The target is the Rho termination factor N-terminal domain-containing protein from Marinilactibacillus psychrotolerans.

Target sequence: MEDKQYVAVEYFRDMEDENTEYDFGTIYPREGVDVPEERIQSLLTGKNRRNKKMIMEIKRLDPKLSKEEELEALKVDELKELAEQKEVEYDSKTTKPQLIKALLEAKE

Starting minibinder: HSKLSKSEIRRLLRKYRRNARILRRMLNMEERLGKPAPQRKLQNTLRNIAVTLKQLRKVRGTRPLIRAAAKQAAKEAAADLEAAEAAEKNQ

Co-folded model of the target and the binder:
């Protein structure tokens, strides 16, 4: 089964979770919180007091995967692109494991 | 608890706004033009947002600034969408 993840598309406070503030672009729900499916459907569909969709489903790797496992799921070309974004050096002889190790050591 | 200078706060807000614009643009493109967000770019953008928001939220007084940045990003992304729609029609 595909893991589901959501992102806040509006600013809101979640009164059912200690008035946690969600700004645009925040992963919903916050780490360590279980949210009832009814609440998720309310936020997805906009059937709430605001009549507005508050979160959106996104597809991504399982959030419980380690950073190393996330990097292993990428193709070599994708790893090289990420290395360039993070200013990590590599050359034509750099292997996938070497790229991953360098990316794990890079400053976030 | 955090000792962030005013210049560091401004830099984090600019980084958040830039990444929020990128995210909103990808969401707009998918919704309006049917162009799915590239997954690597989506993941990196969400990571950048999470890091910047975590740092900003440690500082008292930044929450209204975060919301203003998101509003500005949405405005900029709307302009980006209009440009993309014009380009599609000129093909």
């Amino acid at each position: 089964m595909e893991d589901k993840q959501y992102v806040a598309v509006e600013y809101f406070r979640d009164m059912e979770d200690e008035n946690t503030e969600y700004d645009f672009g925040t992963i919903y729900p916050r780490e360590g919180v279980d949210v009832p499916e009814e609440r998720i459907q309310s936020l997805l569909t906009g059937k709430n007091r605001r009549n507005k969709k508050m979160i959106m489903e996104i597809k991504r790797l399982d959030p419980k995967l380690s950073k190393e496992e996330e990097l292993e799921a990428l193709k070599v070309d994708e790893l090289k692109e990420l290395a360039e974004q993070k200013e990590v050096e590599y050359d034509s002889k750099t292997t996938k494991p070497q790229l991953i190790k360098a990316l794990l050591e890079a400053k976030e | 608890h955090s000792k962030l200078s005013k210049s560091e706060i401004r830099r984090l807000l600019r980084k958040y706004r830039r990444n929020a614009r990128i995210l909103r643009r990808m969401l707009n493109m998918e919704e309006r033009l049917g162009k799915p967000a590239p997954q690597r770019k989506l993941q990196n953008t969400l990571r950048n947002i999470a890091v910047t928001l975590k740092q900003l939220r440690k500082v008292r007084g930044t929450r209204p600034l975060i919301r203003a940045a998101a509003k500005q990003a949405a405005k900029e992304a709307a302009a980006d969408l209009e440009a993309a729609e014009a380009a599609e029609k000129n093909q």

Every structure and binding outcome here comes from a model, and none has been measured.

## Variant 1

Should we worry that p.Arg24Ser and p.Leu46Met in the binder might wreck binding?

Prediction: No, binding seems unaffected. In helix 1, Ser24 still touches target Phe24. In helix 2, Met46 settles against target Val7, Ile27, Ile58 and Leu61, where leucine made only faint contacts. The binder shifts and its Leu27 leaves target Phe24, perhaps offsetting the gain. The starting design remains the parent, our best so far.

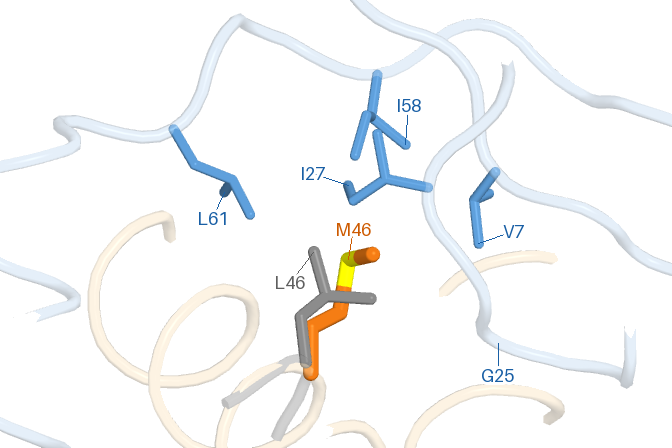
p.Leu46Met near target Val7, Ile27, Ile58 and Leu61, with the old side chain gray, the new one orange and target residues blue. These views use one predicted model apiece and draw its polar contacts as dashes; the text counts only contacts that most of the models share.

## Variant 2

With p.Ala20Gly, p.Arg63Lys and p.Arg67Gln, does the binder hold on any differently?

Prediction: Not really, so the parent stays. Gly20 only grazes target Phe24, which alanine rested against. In helix 3, Lys63 keeps the salt bridge to target Glu21, though near the like-charged target Arg13, and Gln67 retains contact with target Tyr11.

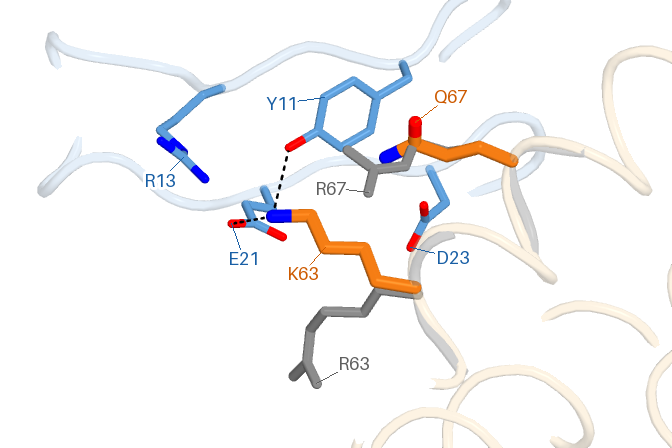
p.Arg63Lys and p.Arg67Gln with target Tyr11, Arg13 and Glu21.

## Variant 3

Stronger or weaker: which describes binding with p.Ala20Val and p.Arg40Lys?

Prediction: Weaker. Val20 still meets target Phe24, and Lys40 reaches target Glu69, where arginine had no steady partner. But the binder moves, separating its Leu27 from target Phe24 and its Arg47 from target Glu70. Variant 2 lost those contacts harmlessly, so the decline is unexplained.

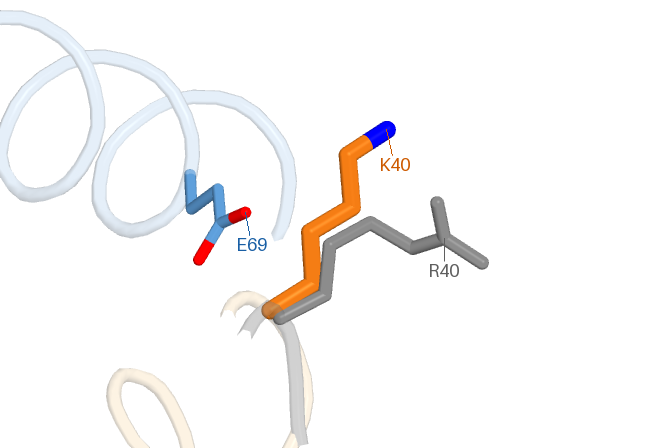
p.Arg40Lys beside target Glu69.

## Variant 4

Is binding lost with p.Tyr16Phe and p.Leu27Pro?

Prediction: Yes, it declines. Phe16 lacks the hydroxyl that let tyrosine hydrogen-bond to the backbone of target Phe24. Pro27 gives up leucine's hydrophobic contacts with target Phe24 and Met56, and may distort helix 1. Either could be responsible.

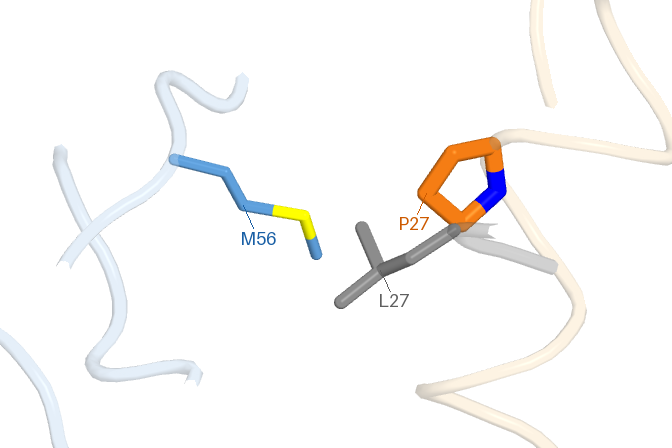
p.Leu27Pro near target Met56.

## Variant 5

Are p.Leu23Lys and p.Gln43Pro cause for concern?

Prediction: Yes, binding is far worse, and the model cannot place the binder reliably. Leu23 lay against target Phe24, a greasy spot likely to disfavor lysine's charge. Gln43 only brushed target Leu61, but proline could disrupt helix 2.

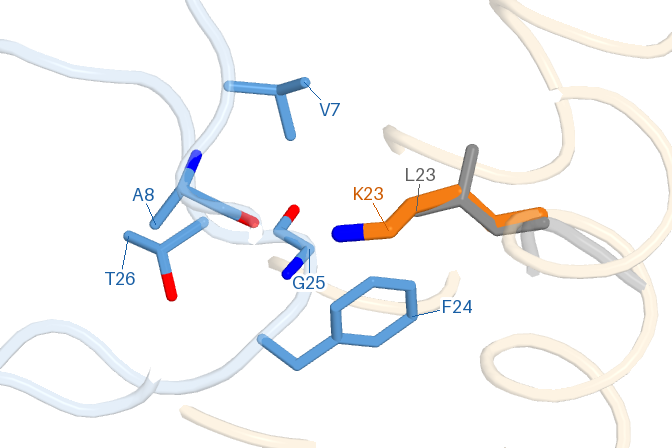
p.Leu23Lys overlaid on the parent's pose, near target Val7, Phe24 and Gly25.

## Variant 6

Do p.Glu30Gln and p.Pro36Ile change the binder's grip?

Prediction: Yes, it holds on better. Neither original residue had a steady target contact. Gln30, whose amide can donate hydrogen bonds, now engages the backbone of target Glu57 and Lys59. In the loop, Ile36 lies along target Lys59, Arg60 and Leu61. The binder also resettles, bringing its Asn19 to target Gln85 and its Ile22 to target Glu81 and Gln85. This pair is carried forward as the new parent.

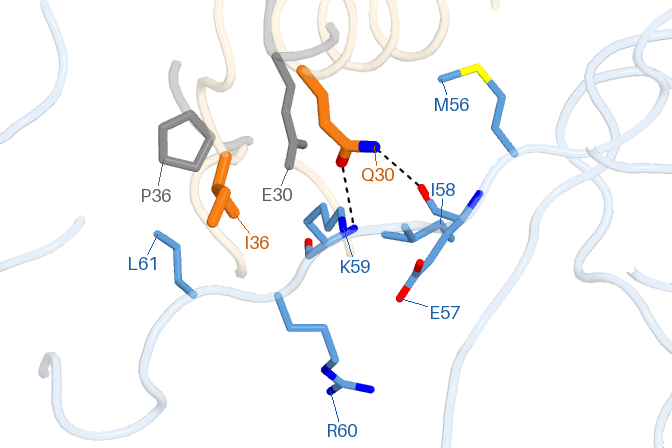
p.Glu30Gln and p.Pro36Ile along target Glu57, Lys59, Arg60 and Leu61.

## Variant 7

Is binding stronger or weaker with p.Ala37Phe and p.Asn44Ser?

Prediction: Neither, and the parent stays. Phe37 gains a hydrogen bond to target Leu61, backbone to backbone, while the shorter Ser44 loosens asparagine's contact with target Leu82 and Lys86. The effects may cancel, or both may be minor.

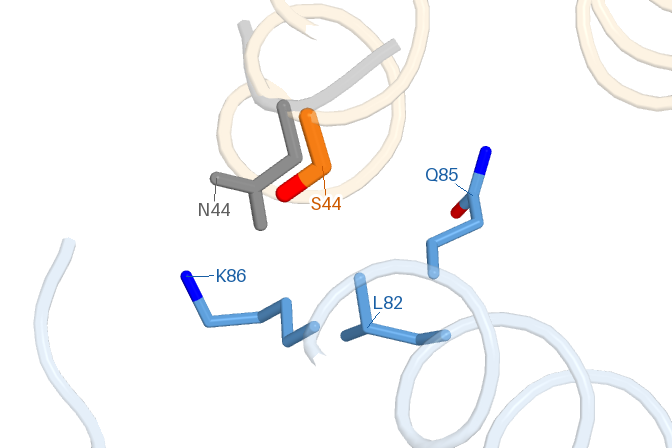
p.Asn44Ser near target Leu82, Gln85 and Lys86.

## Variant 8

Do p.Tyr16Glu and p.Pro38Val cost us binding?

Prediction: Yes, it falls sharply, with no dependable binding arrangement. Glutamate cannot reproduce tyrosine's hydroxyl bond to the target Phe24 backbone, and might be repelled by target Asp23. Valine may also reshape the loop where Pro38 rested on target Leu74.

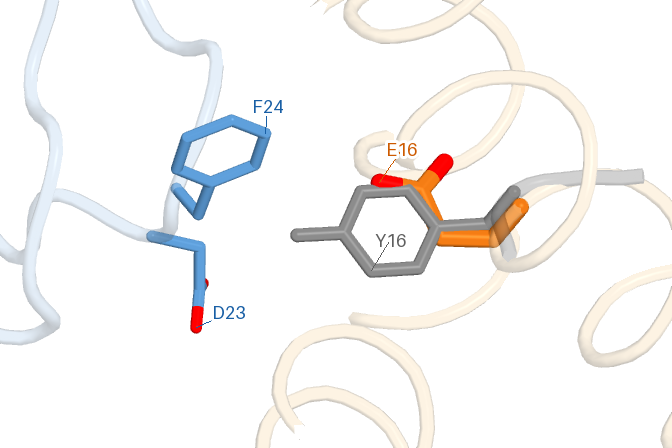
p.Tyr16Glu overlaid on the parent's pose, beside target Asp23 and Phe24.

## Variant 9

Should we fear for binding with p.Tyr16Trp and p.Leu23Met?

Prediction: Yes, it worsens. Trp16 loses the backbone hydrogen bond and only skims target Phe24. Met23 keeps leucine's contact with target Phe24 but not with target Gly25. Preserving aromatic and hydrophobic character is apparently not enough.

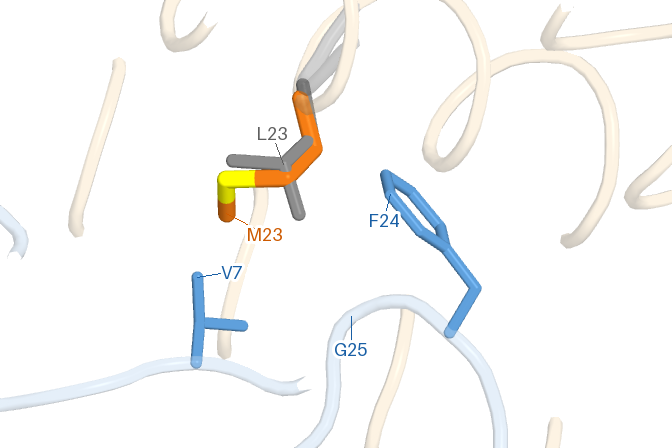
p.Leu23Met with target Val7, Phe24 and Gly25.

## Variant 10

Does the hold change with p.Gln30Asp, p.Leu53Arg and p.Arg67Trp?

Prediction: Yes, it weakens greatly, and the binder's placement becomes uncertain. Aspartate is shorter than Gln30 and lacks its hydrogen-bond donor for the target backbone. The other mutations replace Leu53, which leaned on target Asp23, and Arg67, which hydrogen-bonded to target Tyr11. Their individual effects cannot be separated.

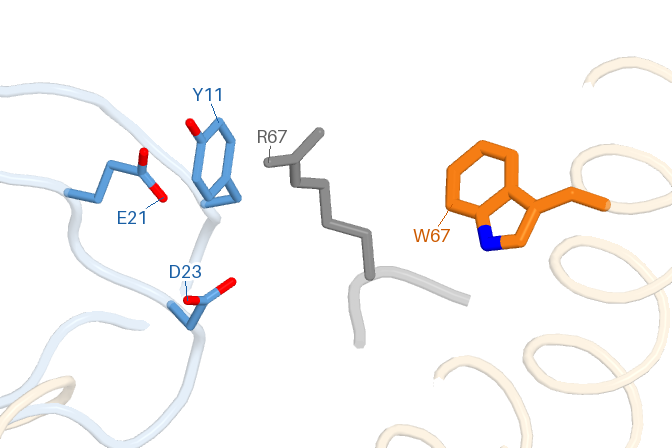
p.Arg67Trp overlaid on the parent's pose, near target Tyr11, Glu21 and Asp23.

## Variant 11

Which word fits binding with p.Arg24Gln, p.Arg40Leu and p.Asn44Ser: stronger or weaker?

Prediction: Stronger. Leu40 gives up arginine's salt bridge to target Glu70 but keeps its own backbone bond there, nestling against target Lys67, Glu70 and Leu71. That hydrophobic fit may outweigh the lost charge pair. Gln24 stays on target Phe24 while dropping a bond to the target Val9 backbone, and Ser44 trades target Leu82 and Lys86 for Gln85. All three mutations enter the new parent.

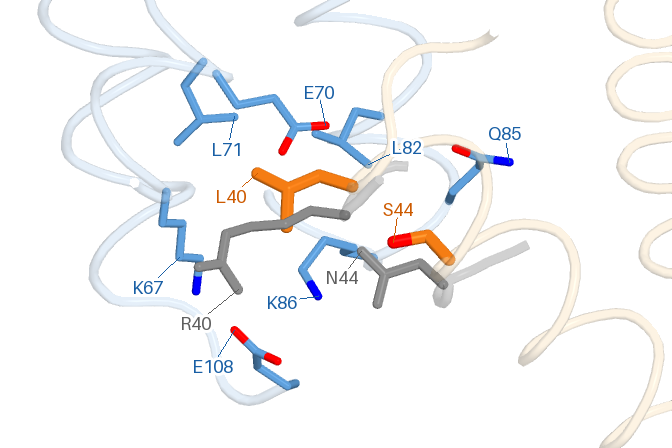
p.Arg40Leu and p.Asn44Ser with target Lys67, Glu70, Leu71 and Gln85.

## Variant 12

Does binding suffer with p.Lys15Arg, p.Leu40Arg and p.Lys41Glu?

Prediction: Yes, it drops. Arg15 loses lysine's salt bridge to target Glu87, and Arg40 retains only target Lys67 among leucine's partners. Reversing the charge at binder position 41 breaks the salt bridge to target Glu81, leaving Glu41 against target Leu82 and Lys86.

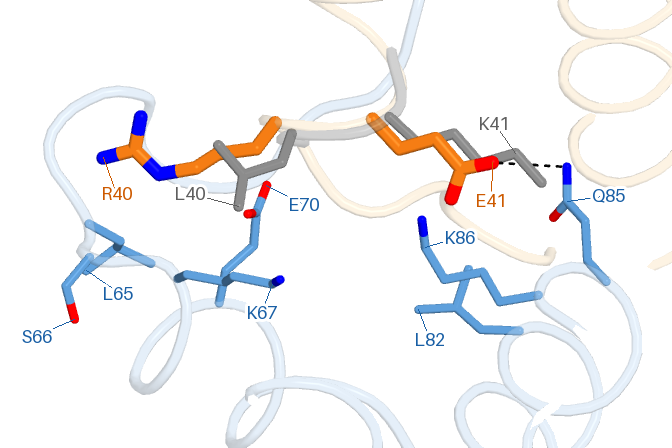
p.Leu40Arg and p.Lys41Glu near target Lys67, Glu70, Leu82 and Lys86.

## Variant 13

Might p.Ile22Val and p.Asn48His damage binding?

Prediction: Yes, it gets worse. The smaller Val22 still touches target Glu81 but no longer reaches target Gln85. His48 preserves asparagine's bond to that glutamine's backbone, while binder Lys41 loses its packing against target Glu81. A looser fit along this target helix is a plausible cause.

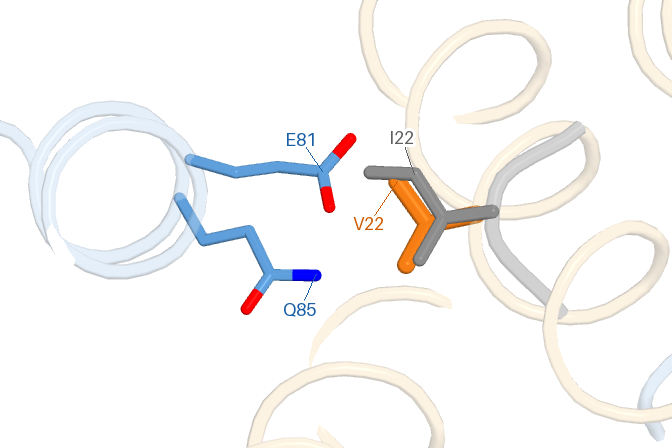
p.Ile22Val beside target Glu81 and Gln85.

## Variant 14

If we swap in p.Tyr16His, p.Leu27Ile and p.Leu42Met, is the grip any different?

Prediction: Yes, it slackens. His16 fails to keep the bond to the target Phe24 backbone. Ile27 stays on target Met56 but exchanges target Val7 for Val9 and Phe24, and Met42 largely withdraws from target Ile58. Binder Gln30 also loses its bond to target Lys59, so several losses may contribute.

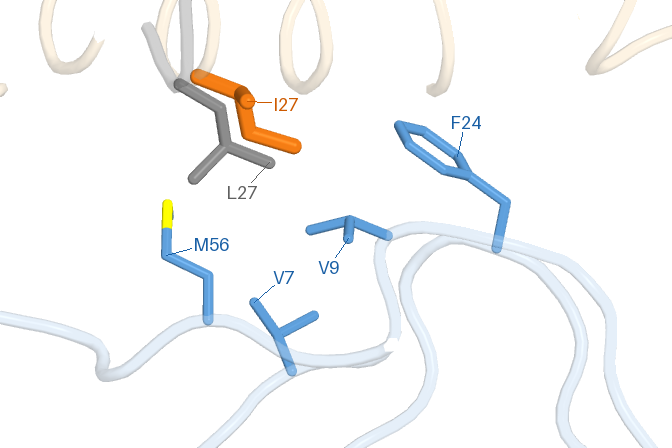
p.Leu27Ile among target Val7, Val9, Phe24 and Met56.

## Variant 15

Do p.Lys41Tyr and p.Asn48Gln make binding stronger or weaker?

Prediction: Stronger. Tyr41 replaces lysine's salt bridge to target Glu81 with a hydrogen bond, and spreads across target Leu74, Glu78, Glu81 and Leu82. A ring with a polar tip seems well suited to this greasy yet acidic patch. The longer Gln48 keeps the bond to the target Gln85 backbone and adds packing against that residue. This variant becomes the parent.

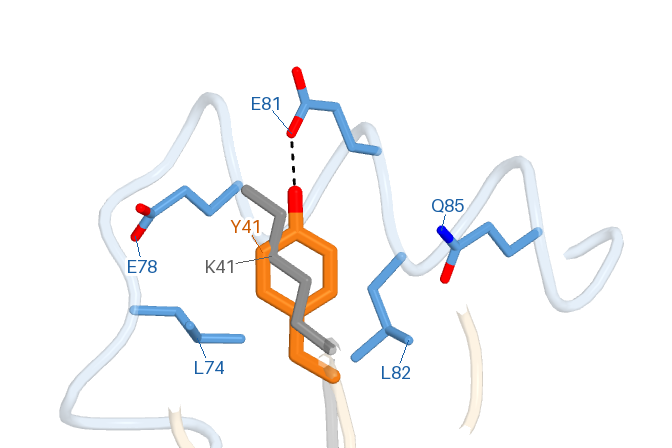
p.Lys41Tyr against target Leu74, Glu78, Glu81 and Leu82.

## Variant 16

Is binding lost with p.Ile36Pro, p.Tyr41Glu and p.Glu76Asp?

Prediction: Yes, it declines steeply. Pro36 keeps isoleucine's contacts with target Lys59, Arg60 and Leu61, and binder position 76 has no steady partner either way. The likeliest cause is Glu41, which abandons tyrosine's broad contact and puts a negative charge beside target Glu81.

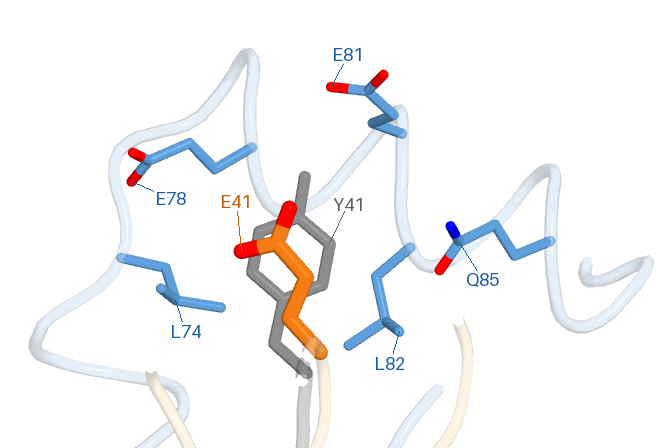
p.Tyr41Glu near target Leu74, Glu78, Glu81 and Leu82.

## What the predictions favor

The best design is variant 15, predicted to bind far better than the start, with a confidently modelled interface. It carries p.Arg24Gln, p.Glu30Gln, p.Pro36Ile, p.Arg40Leu, p.Lys41Tyr, p.Asn44Ser and p.Asn48Gln.

Final sequence: HSKLSKSEIRRLLRKYRRNARILQRMLNMQERLGKIAPQLYLQSTLRQIAVTLKQLRKVRGTRPLIRAAAKQAAKEAAADLEAAEAAEKNQ

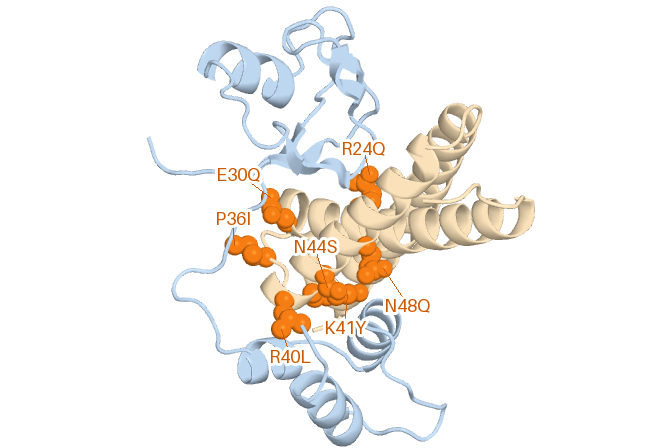
The final complex, with the target pale blue, the binder pale orange and side chains that differ from the start as orange spheres.

Because mutations came in groups, each position's preference is an inference. Around target Phe24 and Met56, the predictions favor keeping binder Tyr16 for its backbone hydrogen bond, with hydrophobic Leu23 and Leu27 alongside. Every variant replacing Tyr16 fares worse. Along target Glu57 to Leu61, they favor a hydrogen-bond donor like binder Gln30 and nonpolar packing from binder Ile36 and Leu42.

On the target's helices, they favor leucine at binder position 40, against target Leu71, and tyrosine at 41, spanning target Leu74, Glu81 and Leu82. Binder Ile22 adds packing on target Glu81, while neutral, polar Ser44 and Gln48 hydrogen-bond to target Gln85. Binder Arg57 and Arg63 maintain salt bridges to target Asp23 and Glu21.

The predictions argue against glutamate at binder position 41, charge at 16 or 23, aspartate at 30, and proline within the binder's contacting helices.